# Mutations in an antibody Fv against a bacterial cytoplasmic protein

## The starting design

The starting design is an antibody Fv modelled against a bacterial cytoplasmic protein, mainly along the target's N-terminal stretch.

Target: MTPKPIIQDPLVTDGDKYSVVLENERVRVLRYHDKPGDKTLQHAHPDYVLYAESSFKRRLTFSDGRKHEVDVKAGSIAWMKAHIHIGENIGDTNTDVILVELKENGTSDKTEKNPE

Starting Fv: VH: DVQLQESGPSLVKPSQTLSLTCSVTGDSVTTGLRSWIRKFPGNRLEYMGYVHYTGNIYYNPSLKSRISITRDTSKNQYYLDLNSVTTEDTATYYCANEISGYWGQGTLVTVSA VL: DIVLTQSPATLSVTPGNSVSLSCRASQSIDNRLHWYQQKSHESPRLLIKFASKSESGIPSRFSGSGSGTDFTLSINSVETEDFGMYFCQQSAWEPMTFGGGTKLEIK

Co-folded model of the target and the binder:
């Protein structure tokens, strides 16, 4: 049997760097902290709002293999669509961010008709 | 004051389905990973599977044909069904959100004719 | 599956002395190694997560170290309440797996 490398929750894959600030039925708010050279395992986020507490430079590797280097300034706010990624701090400063992960709550029309 | 509590039968006959309930208080069943873990006689622990807050489900391949994990968010509960049990399924069963340090008290299920 | 090998199987110690418990992984799990204590008729108690991060409320005499494949739980000045089973768990690869345990007992 071959181990499968996909435990995709950030608190399980990288819970030394992610912590929960607030959680209810609508959102899970995470704080993420790392240092230059740190790299996460592959993990998933739903749609979320990102707020940068520090300035930093990161390389993001997405599940399809795309790589993006981003240079983010403290105070930046971004909307992020759900994705699976690996994050690496490639700059000289710590990464300090808040993530407001959105939960599916309430009725969705697409859930009323599913074949088994 | 998060609490998890297992409930269900303590004795199940071979070939039947073992069904357990985890009742969660002080937290929502829709947060984190909601796991089932069992401890066999002799102190061997086995991770059985989980339901994630996103609704994603994972089953240990050693149990995949026999295991089902479901949840009922209106009752704040999640469930384990293990089909076609044998005496080798005798164990203490725990529900857990282990990354947050929460485990139920455990319930011993004996499989015996 | 990732095999976690704990040694020794049993460790006898006089209270007041310090001990180290070993957990070795069959392949690298980076720092995704967690330590639990389990006393008779109790559920597991999380002590250390991600190799070295202490849980809230855990006495400072417990500490963890290691990365990759070789991990250690240290108990400085063992107290009588520390006797029981200790398990390691990895969360890097599915299925998550546990070590076979170390029994810490009074000498």

Binder residues carry H: (heavy chain) or L: (light chain), and target residues have no prefix. Numbering runs sequentially along each chain. All structures and effects come from calculation and interface scoring, with no experimental measurement.

CDR-L3 lies along the target from Pro3 to Ile7. H:Leu33, H:Ile99 and L:Phe50 gather around Val12 in a short helix, while CDR-L1 makes polar contacts with Thr13, Asp14 and Asp16. CDR-H2 reaches Asp9 and the strand residues Arg28 and Glu101.

## Trial 1: L:A92G

L:Ala92 in CDR-L3 only grazes Pro5 and Leu41. Removing its methyl group is predicted to stabilize the complex, and the mutation is carried forward. Glycine keeps the same faint contacts, while new hydrogen bonds link H:Tyr50 to the Ile7 backbone and H:Tyr53 to Arg28. A smaller, more flexible residue may let the Fv settle more comfortably.

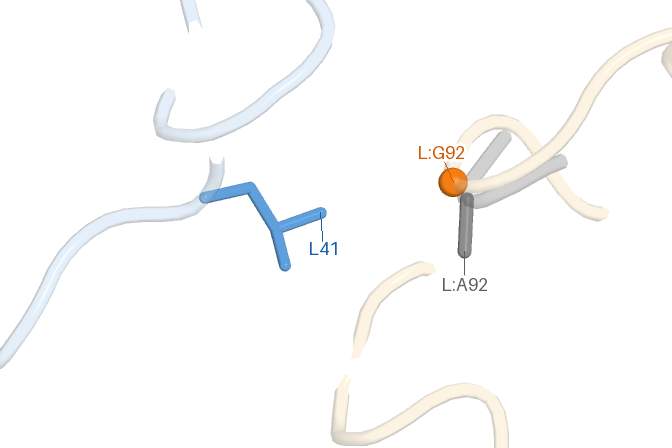
L:A92G near Leu41, with the old side chain gray, the new one orange and target residues blue. Dashes in these pictures mark polar contacts in a single prediction; the discussion ignores those that don't recur across predictions.

## Trial 2: L:R32M

L:Arg32 in CDR-L1 forms a salt bridge with Asp14, hydrogen-bonds to the Thr13 backbone and rests against Leu41, although it lies near the positive Lys17. With methionine, predicted affinity is lower than for the best design so far. L:Met32 touches Thr13 and Leu41 without polar bonds, and the pose shifts. Those bonds apparently outweigh any repulsion from Lys17.

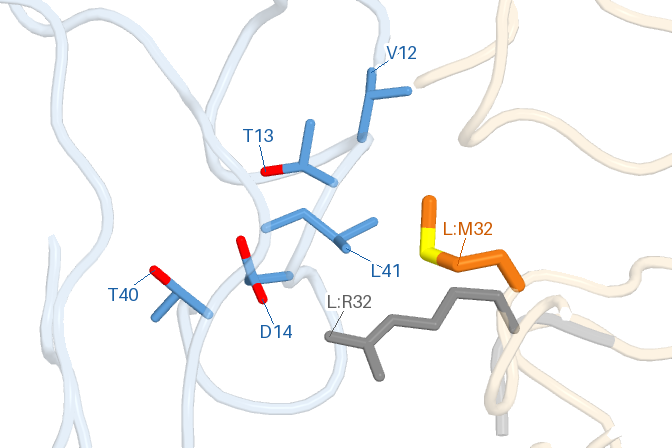
L:R32M with target residues Thr13, Asp14 and Leu41.

## Trial 3: L:N31M

The neighboring L:Asn31 hydrogen-bonds to Asp16. The methionine variant is inferior by the score and is dropped. It yields no reliable pose, but a plausible cost is that methionine cannot donate a hydrogen bond to the carboxylate.

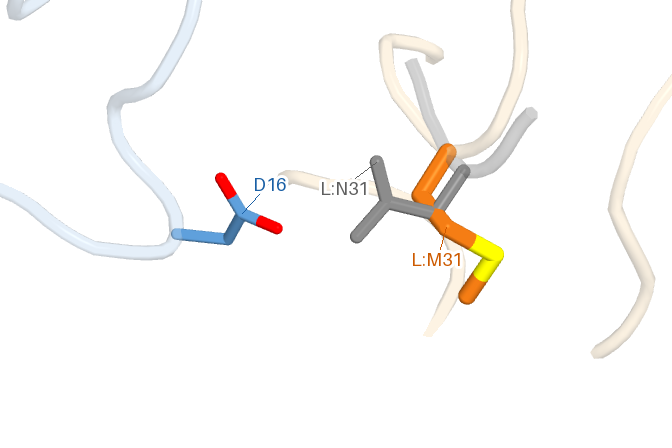
L:N31M beside target Asp16.

## Trial 4: H:Y50F

H:Tyr50 in CDR-H2 hydrogen-bonds to the Ile7 backbone. Removing its hydroxyl leaves predicted affinity essentially unchanged, so tyrosine stays. The phenylalanine ring lies against Ile7, suggesting that nonpolar contact serves about as well as the bond.

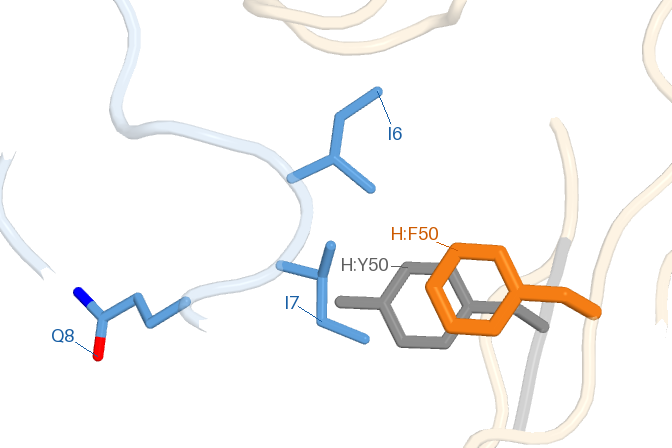
H:Y50F with target residues Ile6, Ile7 and Gln8.

## Trial 5: H:L33M and L:F50I

H:Leu33 in CDR-H1 contacts Val12, and L:Phe50 in CDR-L2 covers the stretch from Val12 to Asp16. Together the mutations are predicted to destabilize the complex severely and are discarded. No dependable pose emerges. Both replacements are hydrophobic, so shape may be the problem, although neither can be blamed individually.

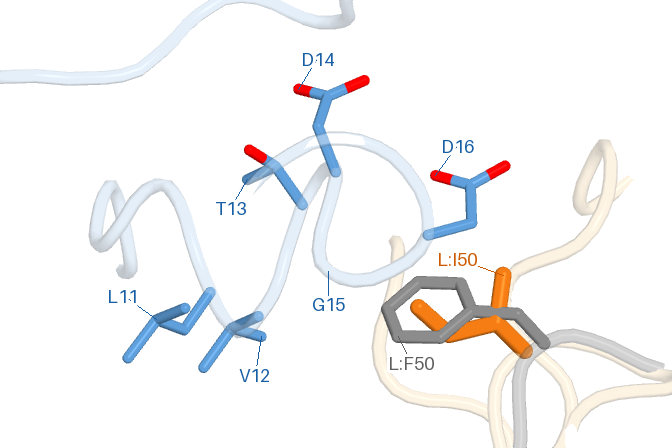
L:F50I, laid onto the earlier design's pose, beside target residues Leu11 to Asp16.

## Trial 6: H:H52L

H:His52 in CDR-H2 both presses against Asp9 and hydrogen-bonds to it. Leucine is inferior by the score, and histidine is retained. H:Leu52 still touches Asp9 but offers no hydrogen bond, which probably leaves the carboxylate poorly satisfied.

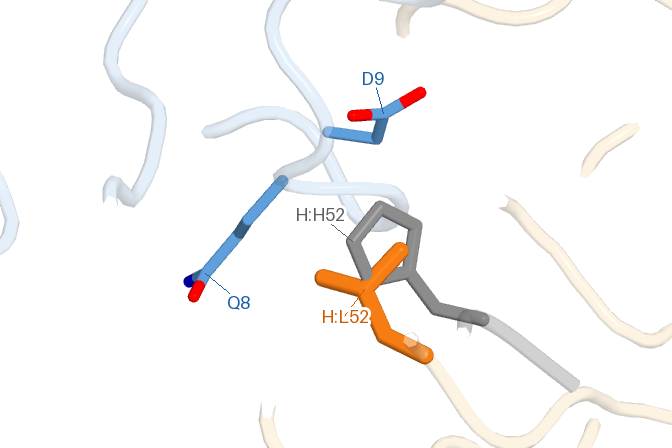
H:H52L with target residues Gln8 and Asp9.

## Trial 7: L:R32W

Tryptophan replaces the arginine that engages Thr13, Asp14 and Leu41. Predicted affinity is far lower, and the variant is set aside. Its placement is uncertain, but the rigid, neutral indole cannot form the salt bridge and may also crowd the site.

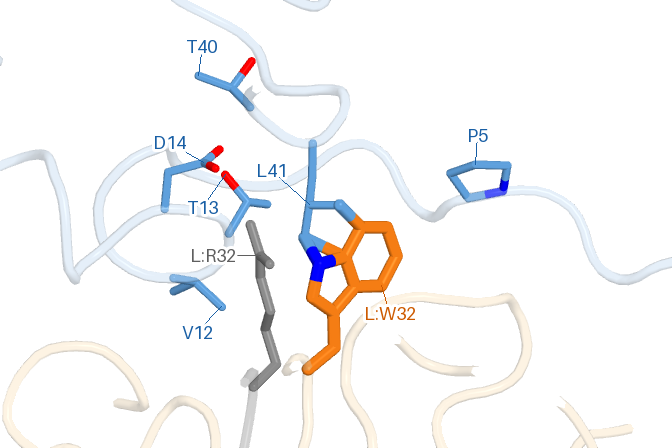
L:R32W among target residues including Thr13, Asp14 and Leu41.

## Trial 8: H:G32L and H:Y53V

H:Gly32 in CDR-H1 brushes Glu23. H:Tyr53 in CDR-H2 hydrogen-bonds to Arg28 and Glu101 and leans on Arg28 and Pro46. The pair is far inferior by the score and is not kept. Without a trustworthy pose, the cause remains open: valine lacks tyrosine's reach and hydroxyl, and leucine may not fit where glycine sat.

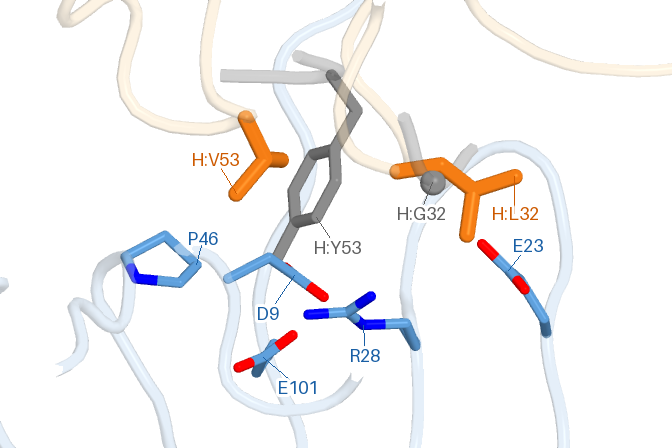
H:Y53V and H:G32L with target residues including Glu23, Arg28 and Glu101.

## Trial 9: H:H52Y and H:Y58H

Within CDR-H2, H:His52 bonds to Asp9, while H:Tyr58 just reaches Ile6. These mutations are predicted to destabilize the complex and are dropped. H:Tyr52 contacts Gln8, Asp9 and Ala44 and bonds to the Ala44 backbone, whereas H:His58 makes no lasting contact. The hydrogen bonds from H:His52 to Asp9 and from H:Tyr53 to Arg28 disappear. As with leucine, losing the Asp9 bond may matter, though the second mutation clouds the comparison.

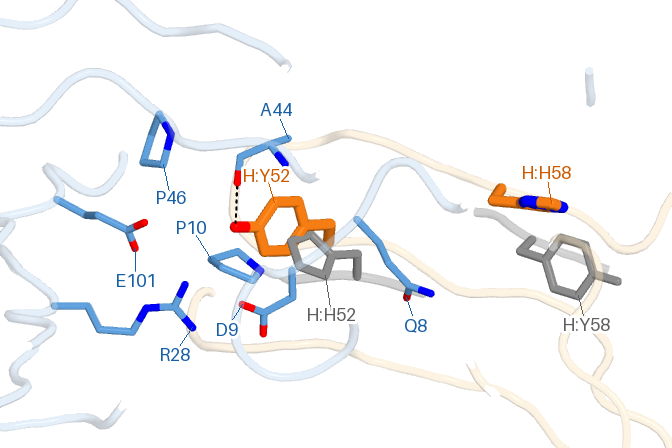
H:H52Y and H:Y58H with target residues including Gln8, Asp9 and Ala44.

## Trial 10: L:G92D

L:Gly92 lightly touches Pro5 and Leu41. With aspartate, predicted affinity is much lower, so glycine remains. The model finds no convincing pose. Since glycine also outperforms alanine, the site probably has little room for a side chain, especially a charged one beside nonpolar residues.

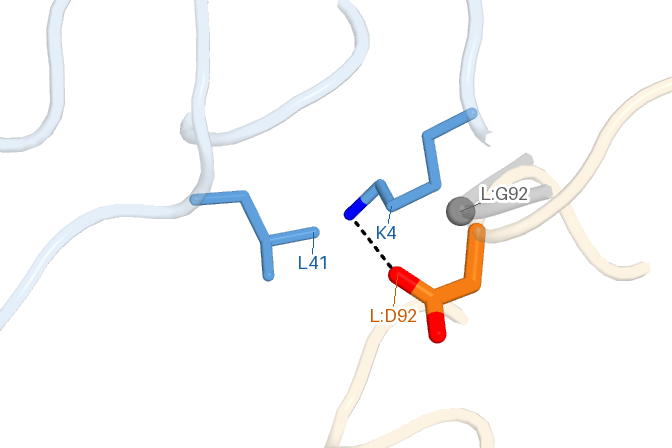
L:G92D with target residues Lys4 and Leu41.

## Trial 11: H:T31E and L:F50L

H:Thr31 in CDR-H1 sits against Glu23, and L:Phe50 spans Val12 to Asp16. The double mutant is inferior by the score and goes no further. H:Glu31 brings a negative charge next to Glu23, while L:Leu50 reaches only Gly15 and Asp16. Repulsion, reduced coverage or both could be responsible.

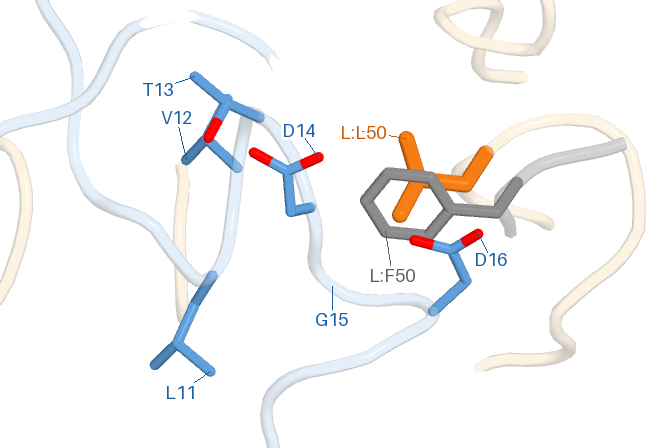
L:F50L beside target residues Leu11 to Asp16.

## Trial 12: H:S100T

H:Ser100 in CDR-H3 has no persistent contact with the target. Threonine is predicted to stabilize the complex greatly, and this variant becomes the best design so far. H:Thr100 makes no steady contact either. Elsewhere, H:Tyr53 loses its bond to Arg28, and CDR-L3 loses contacts with Pro5 and Ile6. The contacts do not explain the gain, which might arise from a change in loop conformation.

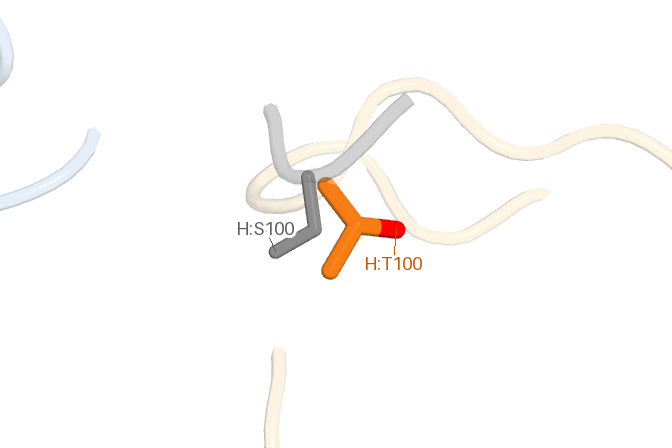
H:S100T, with no target residue close enough to be drawn.

## Trial 13: H:I57D and L:R32K

H:Ile57 in CDR-H2 makes no consistent contact, whereas L:Arg32 bonds to Thr13 and Asp14. Predicted affinity is lower for the pair, which is not adopted. Lysine reproduces arginine's contacts, and the H:Asp57 backbone bonds to Gln8. However, the pose moves, separating H:His52 from Asp9 and H:Tyr53 from Arg28. This rearrangement may be the cost, but it cannot be assigned to either mutation.

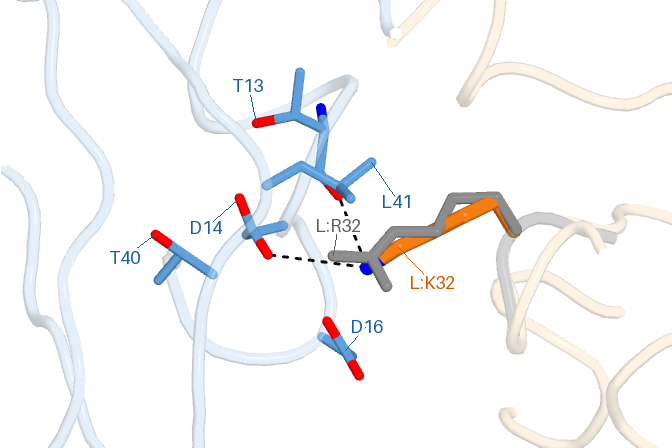
L:R32K with target residues including Thr13, Asp14 and Leu41.

## Trial 14: H:N56E and H:E98I

Neither H:Asn56 in CDR-H2 nor H:Glu98 in CDR-H3 steadily touches the target. The double mutant is superior by the score, and both mutations are carried forward. H:Glu56 skims Ile7, and H:Ile98 has no regular contact. In a shifted pose, H:Leu33 meets Ile7, H:Thr70 meets Thr111, the L:Glu94 backbone bonds to that of Lys4, and L:Arg32 is no longer near Lys17. The benefit seems indirect, and each mutation's share is unknown.

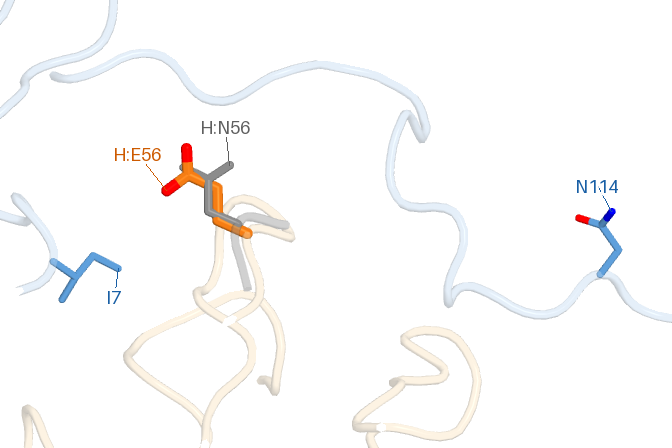
H:N56E with target residues Ile7 and Asn114.

## Trial 15: H:I57L and L:F50R

H:Ile57 now grazes Thr111, and L:Phe50 lies over Asp14, Gly15 and Asp16. The mutations are predicted to destabilize the complex strongly and are discarded. H:Leu57 packs against Thr111. L:Arg50 touches Gly15 and Asp16 and bonds to the Gly15 backbone, but forms no salt bridge. The pose shifts, and L:Asn31 loses its bond to Asp16. Although the pair cannot be separated, this acidic loop may suit a flat ring better than an added positive charge.

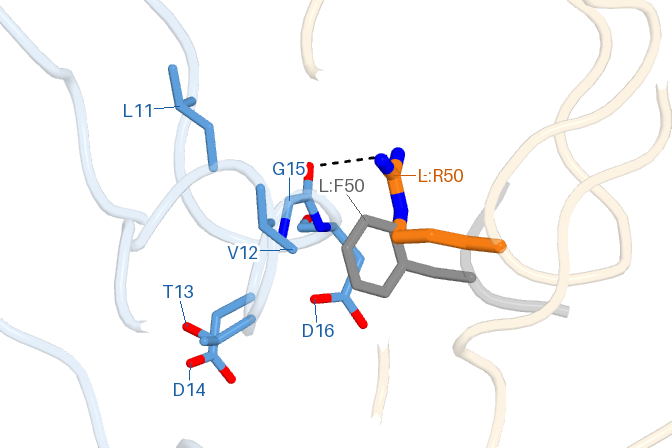
L:F50R beside target residues Leu11 to Asp16.

## Trial 16: H:Y50F and H:G55S

In CDR-H2, H:Tyr50 now rests on Ile7 without a hydrogen bond, and H:Gly55 has no stable contact. Predicted affinity is higher with these mutations, and both are kept. H:Phe50 contacts Ile6 and Ile7, while H:Ser55 lightly touches Ser108, Asp109 and Lys110. H:Tyr58 gains contact with Ile6 and L:Asp30 with Pro3, and the backbone bond to Lys4 passes from L:Glu94 to L:Gly92. Better nonpolar packing may contribute. H:Y50F alone was neutral earlier, but in a different background, so serine cannot take sole credit.

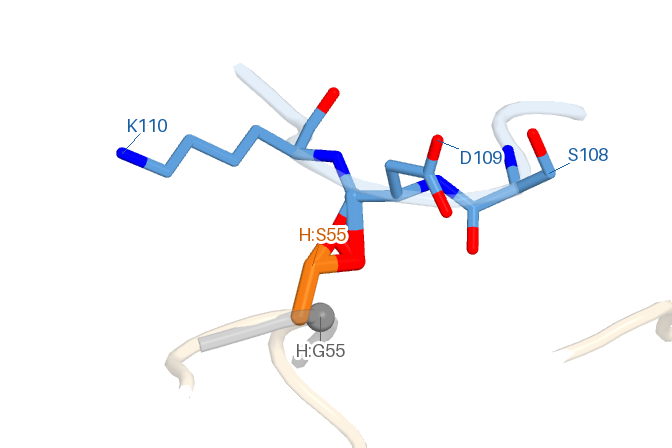
H:G55S with target residues Ser108, Asp109 and Lys110.

## The resulting design

The design from trial 16 is the best overall. It combines L:A92G, H:Y50F, H:G55S, H:N56E, H:E98I and H:S100T. It is far superior to the start by the score, and its interface is predicted with confidence.

Final Fv: VH: DVQLQESGPSLVKPSQTLSLTCSVTGDSVTTGLRSWIRKFPGNRLEYMGFVHYTSEIYYNPSLKSRISITRDTSKNQYYLDLNSVTTEDTATYYCANIITGYWGQGTLVTVSA VL: DIVLTQSPATLSVTPGNSVSLSCRASQSIDNRLHWYQQKSHESPRLLIKFASKSESGIPSRFSGSGSGTDFTLSINSVETEDFGMYFCQQSGWEPMTFGGGTKLEIK

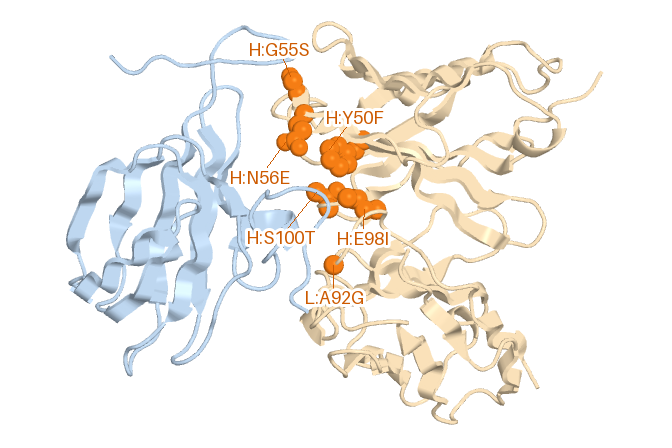
The final complex, with the target pale blue, the binder pale orange and side chains that differ from the start as orange spheres.

## What the target wants from a binder

The predictions favor polar partners for the target's aspartates: L:Arg32 for Asp14 and the Thr13 backbone, L:Asn31 for Asp16, and H:His52 for Asp9. Nonpolar replacement at any of these positions lowers predicted affinity.

The N-terminal stretch is met by aromatic and aliphatic side chains, with L:Trp93 along Met1 to Lys4, H:Phe50, H:Tyr58, H:Leu33 and L:Met96 around Ile6 and Ile7, and H:Ile99 on Leu11 and Val12. Glycine is the preferred residue tested at L:92, where the backbone bonds to Lys4. Threonine is strongly favored over serine at H:100 despite lacking steady contact.

Evidence from paired mutations is less certain, but supports keeping L:Phe50 over Gly15 and Asp16 and H:Tyr53 against Arg28. It also cautions against an acidic residue at H:31, facing Glu23. The clearest changes to avoid, according to the predictions, are tryptophan at L:32, aspartate at L:92, and the loss of polar bonds to the target's aspartates.